# A nanobody against the helical face of a DjlA-type domain

The surface covered by this binder is helical and rich in acidic and amide side chains, with a few hydrophobic ones among them. It belongs to a co-chaperone DjlA N-terminal domain-containing protein from unclassified Myxococcales, and the sequence shown may be a single domain of that protein. All structures and changes in binding described here are computed, and none has been confirmed by measurement.

Target sequence: MIPDERVAYALAAWKRFDESVPDTLLRAVAGAFVLVATCDGDLSDSEANRFLEMLGSKADALSPLDFDELSQTFQDLSGAMISDPGDGRRLALEYVARVKDTPQYAELVSGAAQIAASADGRIELVEEKVMGNIRDALGIPRPK

The binder is a nanobody (VHH) of 112 residues, numbered sequentially along the chain and not by an antibody scheme.

Starting binder: EVQLVESGGGLVQAGGSLRLSCVASGIIIGKRALAWYRQPPGNERDWVATIGRRGTNYADSVKGRFTVSRDNAKNTLYLQMNSLEPEDTATYYCWDYRNNIWGQGTLVTVSS

Predicted complex (target, then binder):
Amino acid sequence: MIPDERVAYALAAWKRFDESVPDTLLRAVAGAFVLVATCDGDLSDSEANRFLEMLGSKADALSPLDFDELSQTFQDLSGAMISDPGDGRRLALEYVARVKDTPQYAELVSGAAQIAASADGRIELVEEKVMGNIRDALGIPRPK
Amino acid sequence: EVQLVESGGGLVQAGGSLRLSCVASGIIIGKRALAWYRQPPGNERDWVATIGRRGTNYADSVKGRFTVSRDNAKNTLYLQMNSLEPEDTATYYCWDYRNNIWGQGTLVTVSS
């Protein structure tokens, strides 16, 4: 399990973000969330939307995000993932990669993935199956 | 204060139709993302449909039978339910994504 300090750090970073969230950052967060939601390989529309409902109940943690727009972007990506898992995964990683040149945004996206995984109770599985690919897309070194 | 109030639930025979309403106050629904969820007795809440800026999306179990719409003049979201089945029995909720606000729910019971 990722230490409570890493999730707490990620939460604090999002809370300190006091600008409008640019569209590229929002889409990267949506991409990371879809990847977290599919960490065990299976995804139905019901499962994707239950995951999204869970994220909405934790909205304080990610309060700078426009959850209206985030939810619609998430649903577009999760629909693509359900239709064609390989192409959907590639698209989600592409959205994540769009922020790799902005280190602050890359860290926010990595932190958002960890916050979501922790809230979903699957942080160990997400670290095993998904976080390496997210970190690679973001240009962030994988932890040892 | 944002409120969502559902109505229109009731008893209906299988094969029947029902229209649910969700009246919003404290927000203007406009093109805002809103959803219908349902909670079958003894089960978790399940997503039914979303309406937003880019259109609507439906759970596979309701596609072709349910239609979401909104009437901005009445600040109201609708769920038209056709060809109802006993499996559709649930308390139906509307949800505002931006504020994470739920209505109180309206019970739909579909008898065989």

One stretch of the target presents Asp45, Asn49, Leu52 and Glu53, and another presents Phe67, Asp68, Gln72, Gln75 and Asp76. In the starting model, the binder's framework meets the first, its CDR1 and CDR2 loops meet the second, and CDR3 spans both. Each candidate is made from the running best, initially the starting binder, and is compared with it.

## CDR1 and the surface between Leu52 and Asp68

The A33L variant of the binder is predicted to gain a great deal of affinity. In CDR1, Ala33 lies against the target's Gln72 and makes a backbone hydrogen bond to Asp68. Leu33 rests instead on the target's Leu52, and the pose shifts. The framework now offers hydrogen bonds from Tyr37 to the side chains of Asn49 and Glu53, and from Trp47 to Asn49. In exchange, binder Tyr37 releases the backbone of Asn49, Arg45 loses its salt bridge to Glu53, and Thr50 loses its hydrogen bond to Gln75. Burying one leucine against another plausibly drives the improvement, although the new seating may contribute. This candidate becomes the running best.

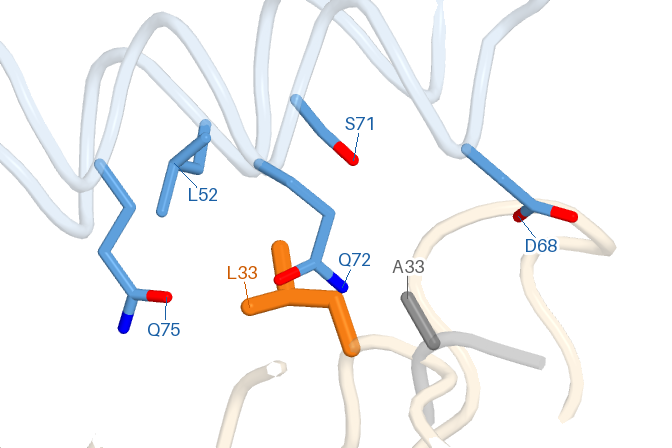
A33L near the target's Leu52, Asp68, Ser71, Gln72 and Gln75, with the old side chain gray, the new one orange and target residues blue. In every panel, a dashed line is a polar contact in that particular model; the text counts only contacts that most of the models share.

With R32Y, the modelled hold of the binder on the target loosens sharply. Arg32 of CDR1 only grazes the target's Asp68, yet with tyrosine in its place the binder has no reliable pose. A flexible, positive side chain may suit this acidic neighborhood better than a bulky neutral ring, but there are no trustworthy new contacts to confirm it. Arg32 stays.

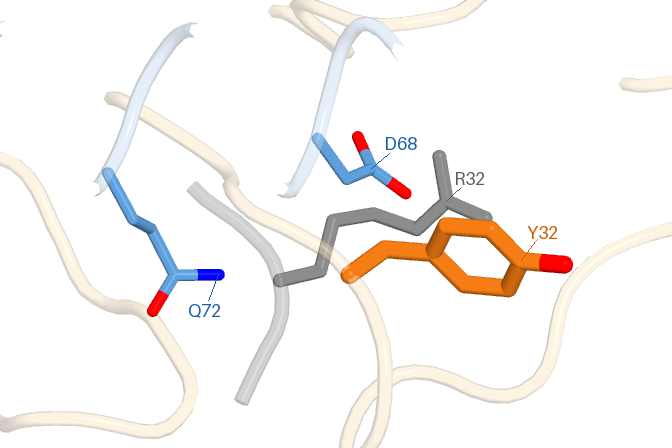
R32Y beside the target's Asp68 and Gln72.

## CDR2 near Asp45

Y58H appears strongly detrimental to predicted binding. Tyr58 of CDR2 makes only glancing contact with the target's Asp45, and the histidine variant cannot be placed on the target with confidence. So faint a contact does not explain so large a loss, and the edit is discarded.

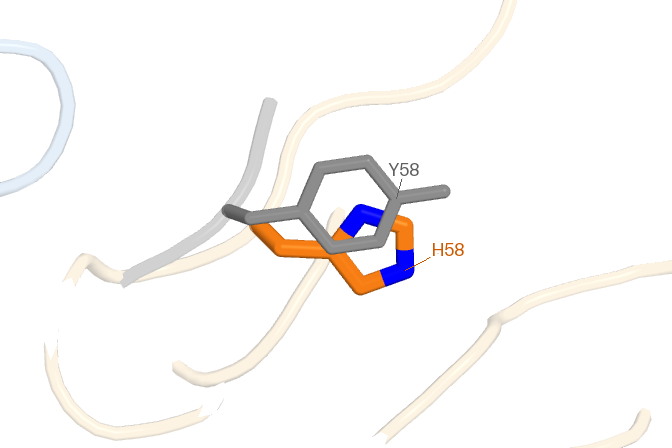
Y58H, with no target residue close enough to be drawn.

Once N57T is introduced, the computed interaction between this binder and the target strengthens. Asn57 of CDR2 forms hydrogen bonds to the target's Asp45 and Gln75, whereas Thr57 simply sits against Asp45. Elsewhere, binder Arg53 gains a hydrogen bond to Gln72, and Arg98 loses its salt bridge to Asp68. Exposed hydrogen bonds compete with water and can be worth little, so a compact, branched side chain may serve the loop better. N57T is carried forward.

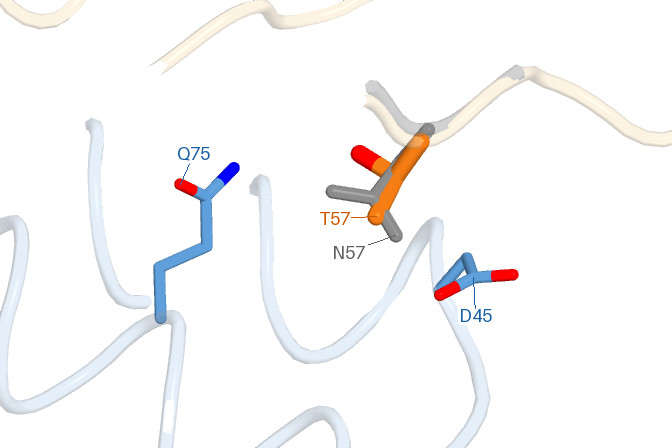
N57T with the target's Asp45 and Gln75.

## The loops along the helix bearing Asp68 and Gln72

The R32K, T50H and Y97W variant of the binder is predicted to lose much of its affinity. In the running best, Arg32 forms a salt bridge to the target's Asp68, and Thr50 of CDR2 a hydrogen bond to Asn49. Tyr97 of CDR3 also bonds to Asn49 while lying across Leu52, Glu53 and Phe67. The candidate has no dependable pose. Larger rings at positions 50 and 97 could crowd the region around Asn49, but this combination cannot identify a culprit, and it is set aside.

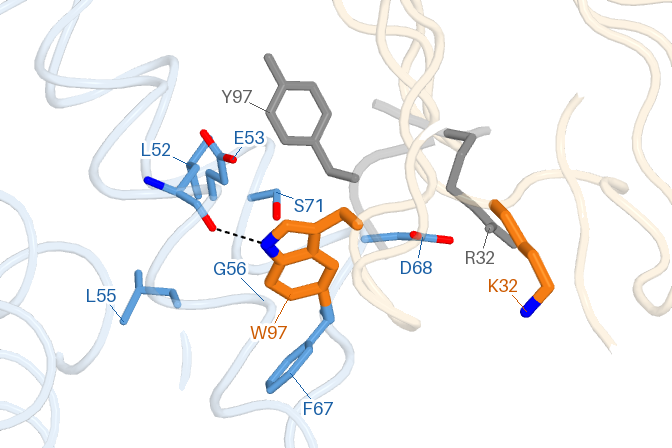
Y97W and R32K amid target residues including Leu52, Glu53, Phe67, Asp68 and Ser71.

With R32K, R53A and G55T, the predicted hold of the binder on the target tightens. Lys32 gives up the arginine's salt bridge and merely brushes the target's Asp68. In CDR2, Ala53 loses the salt bridge to Glu69 and the side-chain hydrogen bond to Gln72, but still touches Gln72 and bonds to it through the backbone. Thr55 forms a hydrogen bond to Gln72 and leans on Gln75, which the glycine scarcely reached.

Binder Arg54 also gains a backbone hydrogen bond to Gln72, and Leu33 extends its contact to Phe67 and Ser71, while Tyr37 no longer presses on Glu53. Closer fit seems to outweigh the lost charge pairs, although no single edit can take the credit. All three enter the running best.

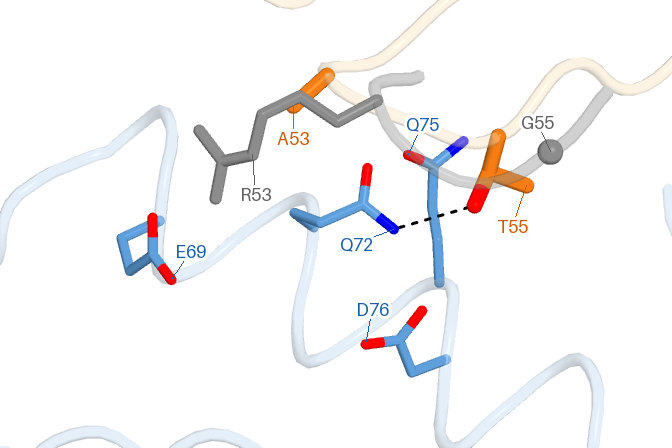
R53A and G55T facing the target's Glu69, Gln72, Gln75 and Asp76.

## The rim of the interface

K31V appears inconsequential for predicted binding. Lys31 of CDR1 barely reaches the target's Asp68, and Val31 settles against it. A hydrophobic group probably earns little beside a charged carboxylate, so the running best keeps its lysine.

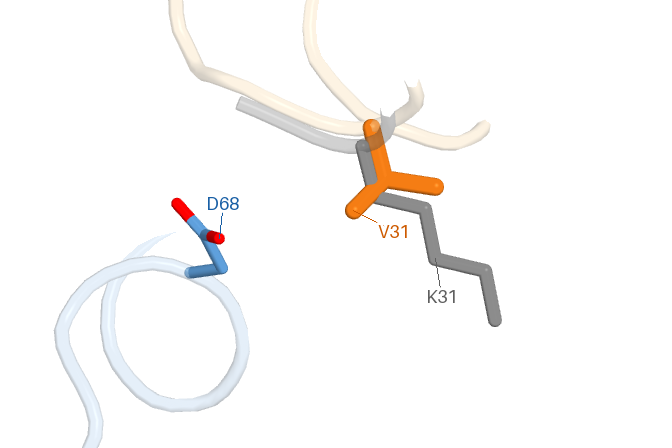
K31V next to the target's Asp68.

Once N99H is introduced, the modelled interaction persists essentially unaltered. Neither asparagine nor histidine at this CDR3 position makes lasting contact with the target. Binder Tyr97 picks up some packing against the target's Asn49, to no evident benefit, and the edit is not retained.

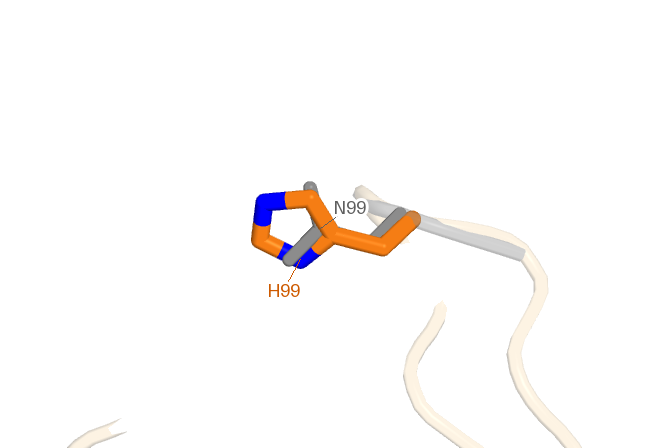
N99H, with no target residue near enough to be shown.

## CDR2 at Gln72 and CDR3 at Phe67

The K32N, A53H and T55Q variant of the binder suffers a large loss of predicted affinity. Asn32 only skims the target's Asp68 and Gln72, and His53 keeps the contacts that alanine made with Gln72. Gln55 still lies on Gln75 but lacks the threonine's hydrogen bond to Gln72. Binder Arg54 also loses its backbone bond to Gln72, and Leu33 withdraws from Phe67 and Ser71. Larger CDR2 side chains may hold the binder away from the helix, though the lost charge at position 32 could matter too. None of these edits is kept.

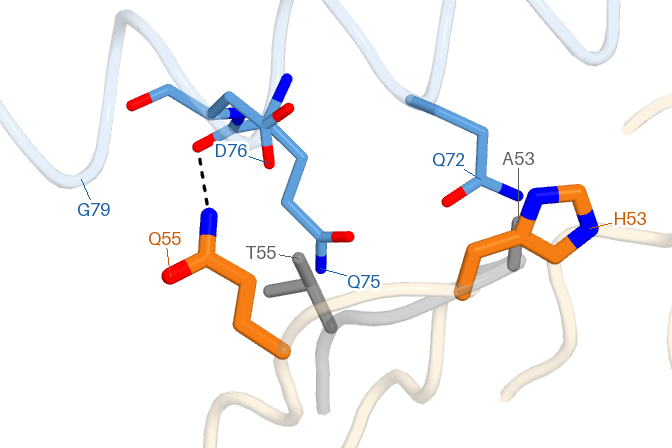
T55Q and A53H near the target's Gln72, Gln75, Asp76 and Gly79.

With Y97W alone, the computed hold on the target loosens greatly. Trp97 covers the target's Asn49, Leu52 and Glu53, but loses the tyrosine's hydrogen bond to Asn49 and its contact with Phe67. Tyrosine apparently has the shape to meet the hydrophobic patch and a polar partner at once, which the larger indole cannot reproduce. This edit could by itself account for the loss in the earlier combination containing it. Tyr97 remains.

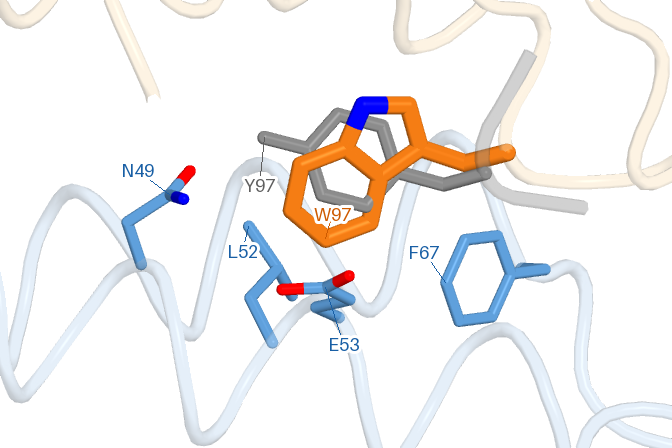
Y97W among the target's Asn49, Leu52, Glu53 and Phe67.

The combination of I28T, N99R and N100K appears neutral for predicted binding. Position 28 in CDR1 and position 99 in CDR3 make no persistent target contact before or after. Lys100 just reaches the target's Gly56 and Ser57, where the asparagine had no steady partner, and binder Trp95 loses its packing on Glu53. The added positive charges form no salt bridges, which may be why they bring no advantage even on an acidic target. The running best is unchanged.

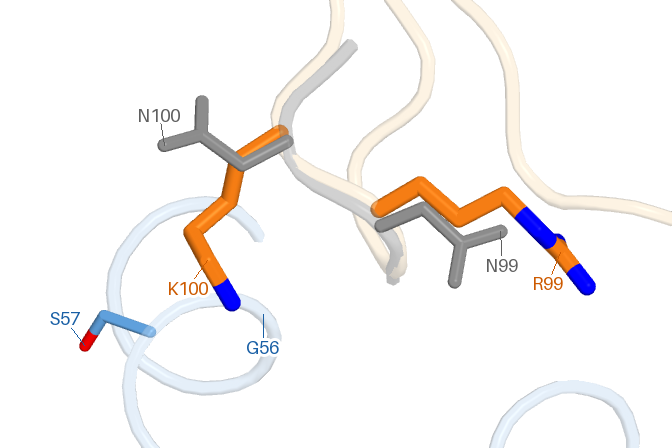
N100K and N99R with the target's Gly56 and Ser57.

Once R98N is introduced, the predicted interaction weakens. Arg98 of CDR3 lies along the target's Ala59 and Phe67 and forms a salt bridge with its Asp60. The asparagine variant adopts a different pose, with backbone hydrogen bonds from position 98 to the target's Arg89 and Asn133, outside the original site. A short, neutral side chain seems less able to secure the loop beside Phe67, and the edit is dropped.

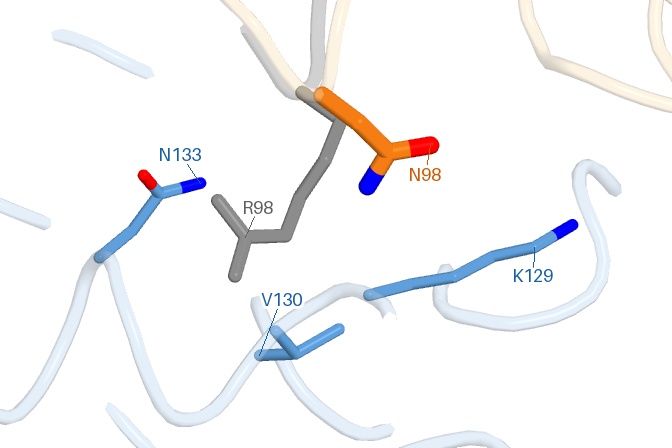
R98N with the target's Lys129, Val130 and Asn133, the old binder being laid onto the new pose.

The R98K variant of the binder is expected to keep its affinity. Lys98 retains contact with the target's Phe67, though not with Ala59 or Asp60. The salt bridge therefore looks dispensable. What lysine shares with arginine, and asparagine lacks, is length and positive charge, and either may matter. With no gain from the exchange, Arg98 stays.

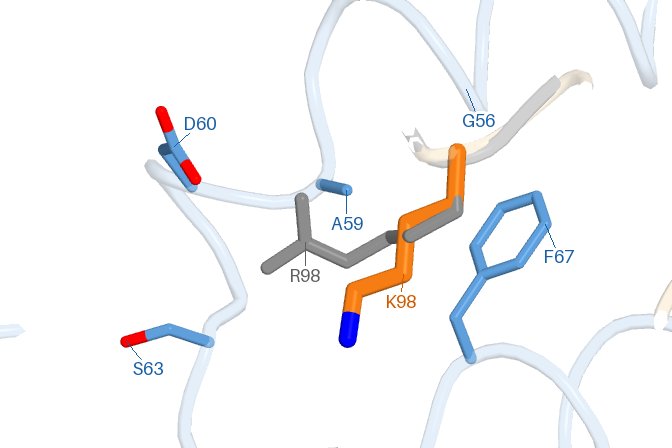
R98K beside the target's Gly56, Ala59, Asp60, Ser63 and Phe67.

## The polar surface from Asp45 to Gln75

With T55I, T57D and W95Y, the modelled hold on the target loosens markedly. Ile55 keeps contact with the target's Gln75 but has no hydroxyl to offer Gln72, and the backbone bonds from binder Ala53 and Arg54 to Gln72 disappear as well. Asp57 places a negative charge near the target's Asp45. In CDR3, Tyr95 loses the tryptophan's contact with Glu53. Each change is a plausible liability, and a new salt bridge from binder Lys32 to Asp68 does not compensate. The candidate is discarded.

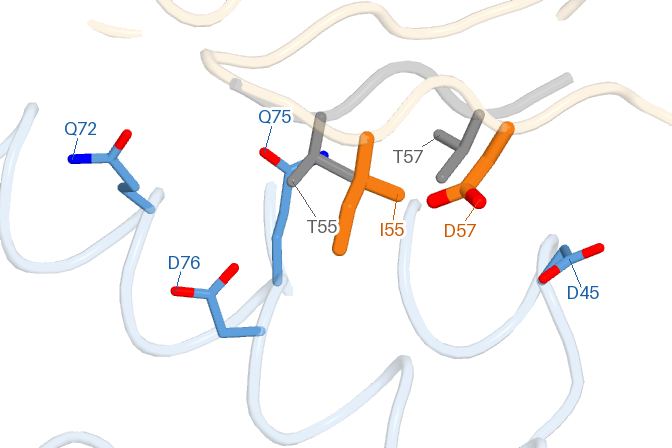
T55I and T57D facing the target's Asp45, Gln72, Gln75 and Asp76.

A53S appears to make little difference to predicted binding. Ser53 preserves the backbone hydrogen bond to the target's Gln72 and trades the alanine's packing for a side-chain bond to the same residue. That bond may only repay the cost of stripping water from the hydroxyl. Ala53 is retained.

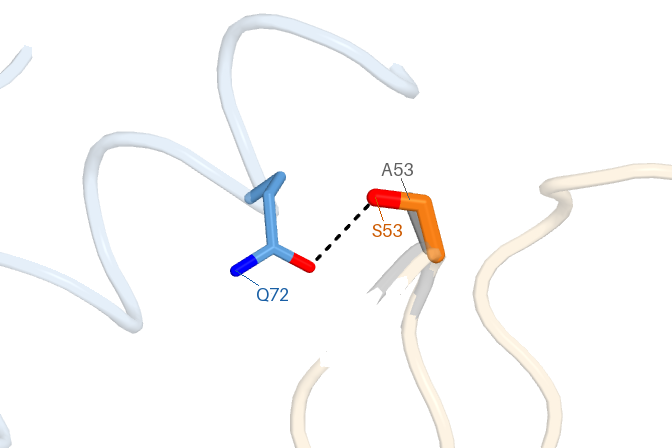
A53S with the target's Gln72.

Once K32N, A53S and Y97N are introduced, the computed interaction weakens severely. Asn32 has only marginal contact with the target's Asp68 and Gln72, and Ser53 bonds to Gln72 as it did alone. Asn97 touches Phe67 and bonds to Ser71, but abandons Asn49, Leu52 and Glu53. Binder Tyr37 loses its bonds to Asn49 and Glu53, and Leu33 leaves Phe67 for Gln75. New backbone bonds from Lys31 to Gln72 and from Leu33 to Asp68 do not make up the difference. Since A53S alone is neutral, loss of the aromatic ring is a likely cause, although K32N may share responsibility. The running best stands.

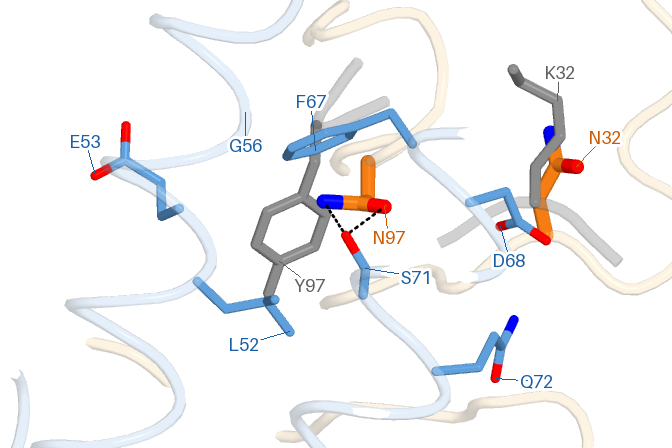
Y97N and K32N amid target residues including Leu52, Glu53, Phe67, Asp68, Ser71 and Gln72.

The T50N variant of the binder is predicted to retain about the same affinity. Asn50 keeps the threonine's hydrogen bond to the target's Asn49 and adds a bond to Gln75. As at position 53, extra polar contact brings no clear return, and the edit is not adopted.

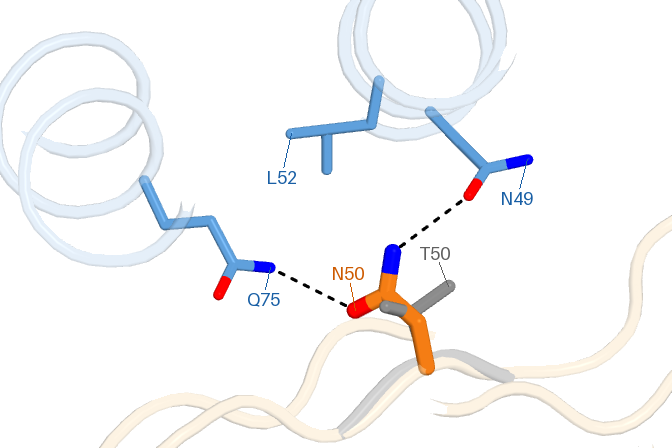
T50N with the target's Asn49, Leu52 and Gln75.

With I28T, G30S and N99H, the predicted hold on the target is practically unchanged. None of these CDR1 and CDR3 positions engages the target steadily in either form. Binder Lys32 gains a salt bridge to the target's Asp68, again without an overall improvement, and the edits are left out.

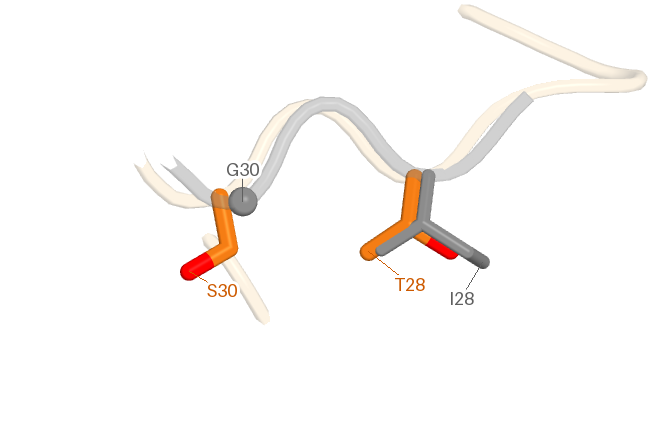
I28T and G30S, with no target residue close enough to appear.

## The assembled interface

The best design overall carries R32K, A33L, R53A, G55T and N57T. It is predicted to bind far better than the starting binder, and its interface is modelled with confidence.

Final binder: EVQLVESGGGLVQAGGSLRLSCVASGIIIGKKLLAWYRQPPGNERDWVATIGARTTTYADSVKGRFTVSRDNAKNTLYLQMNSLEPEDTATYYCWDYRNNIWGQGTLVTVSS

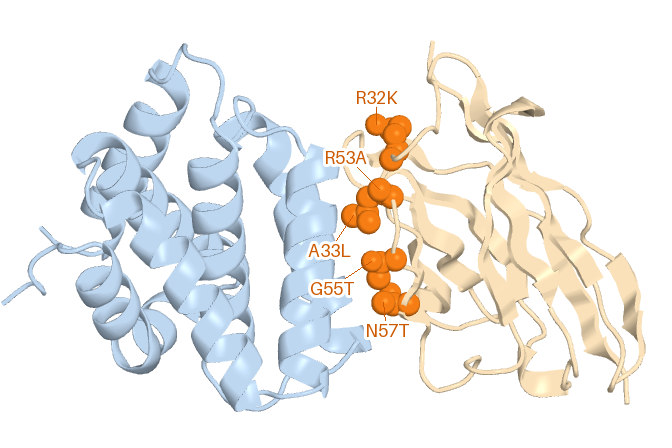
The whole final complex, with the target pale blue, the binder pale orange and the side chains that differ from the start as orange spheres.

## What this target wants from a binder

The predictions favor close coverage of the target's Leu52 and Phe67, with leucine at binder position 33 and tyrosine at 97. They also favor a long, positive side chain at 98, either arginine or lysine, reaching Phe67. Around this core, binder Tyr37, Trp47, Thr50 and Tyr97 supply hydrogen bonds to Asn49, while Tyr37 and Trp95 meet Glu53.

In CDR2, the favored side chains are compact: alanine or serine at 53, threonine at 55 bonding to the target's Gln72, and threonine at 57 against Asp45. Binder Arg54 and Lys63 pair with Asp76 and Asp45 in the final model, although neither is tested by an edit.

The predictions argue against replacing the binder's Tyr97, putting asparagine at 98, tyrosine at 32 or histidine at 58. On the weaker evidence of combined edits, they also disfavor an acid facing Asp45, enlarged side chains at 55 and loss of the positive charge at 32. The changes tried at 28, 30, 31, 99 and 100 have little computed effect. On this surface, the models favor a snug fit over additional exposed hydrogen bonds or salt bridges.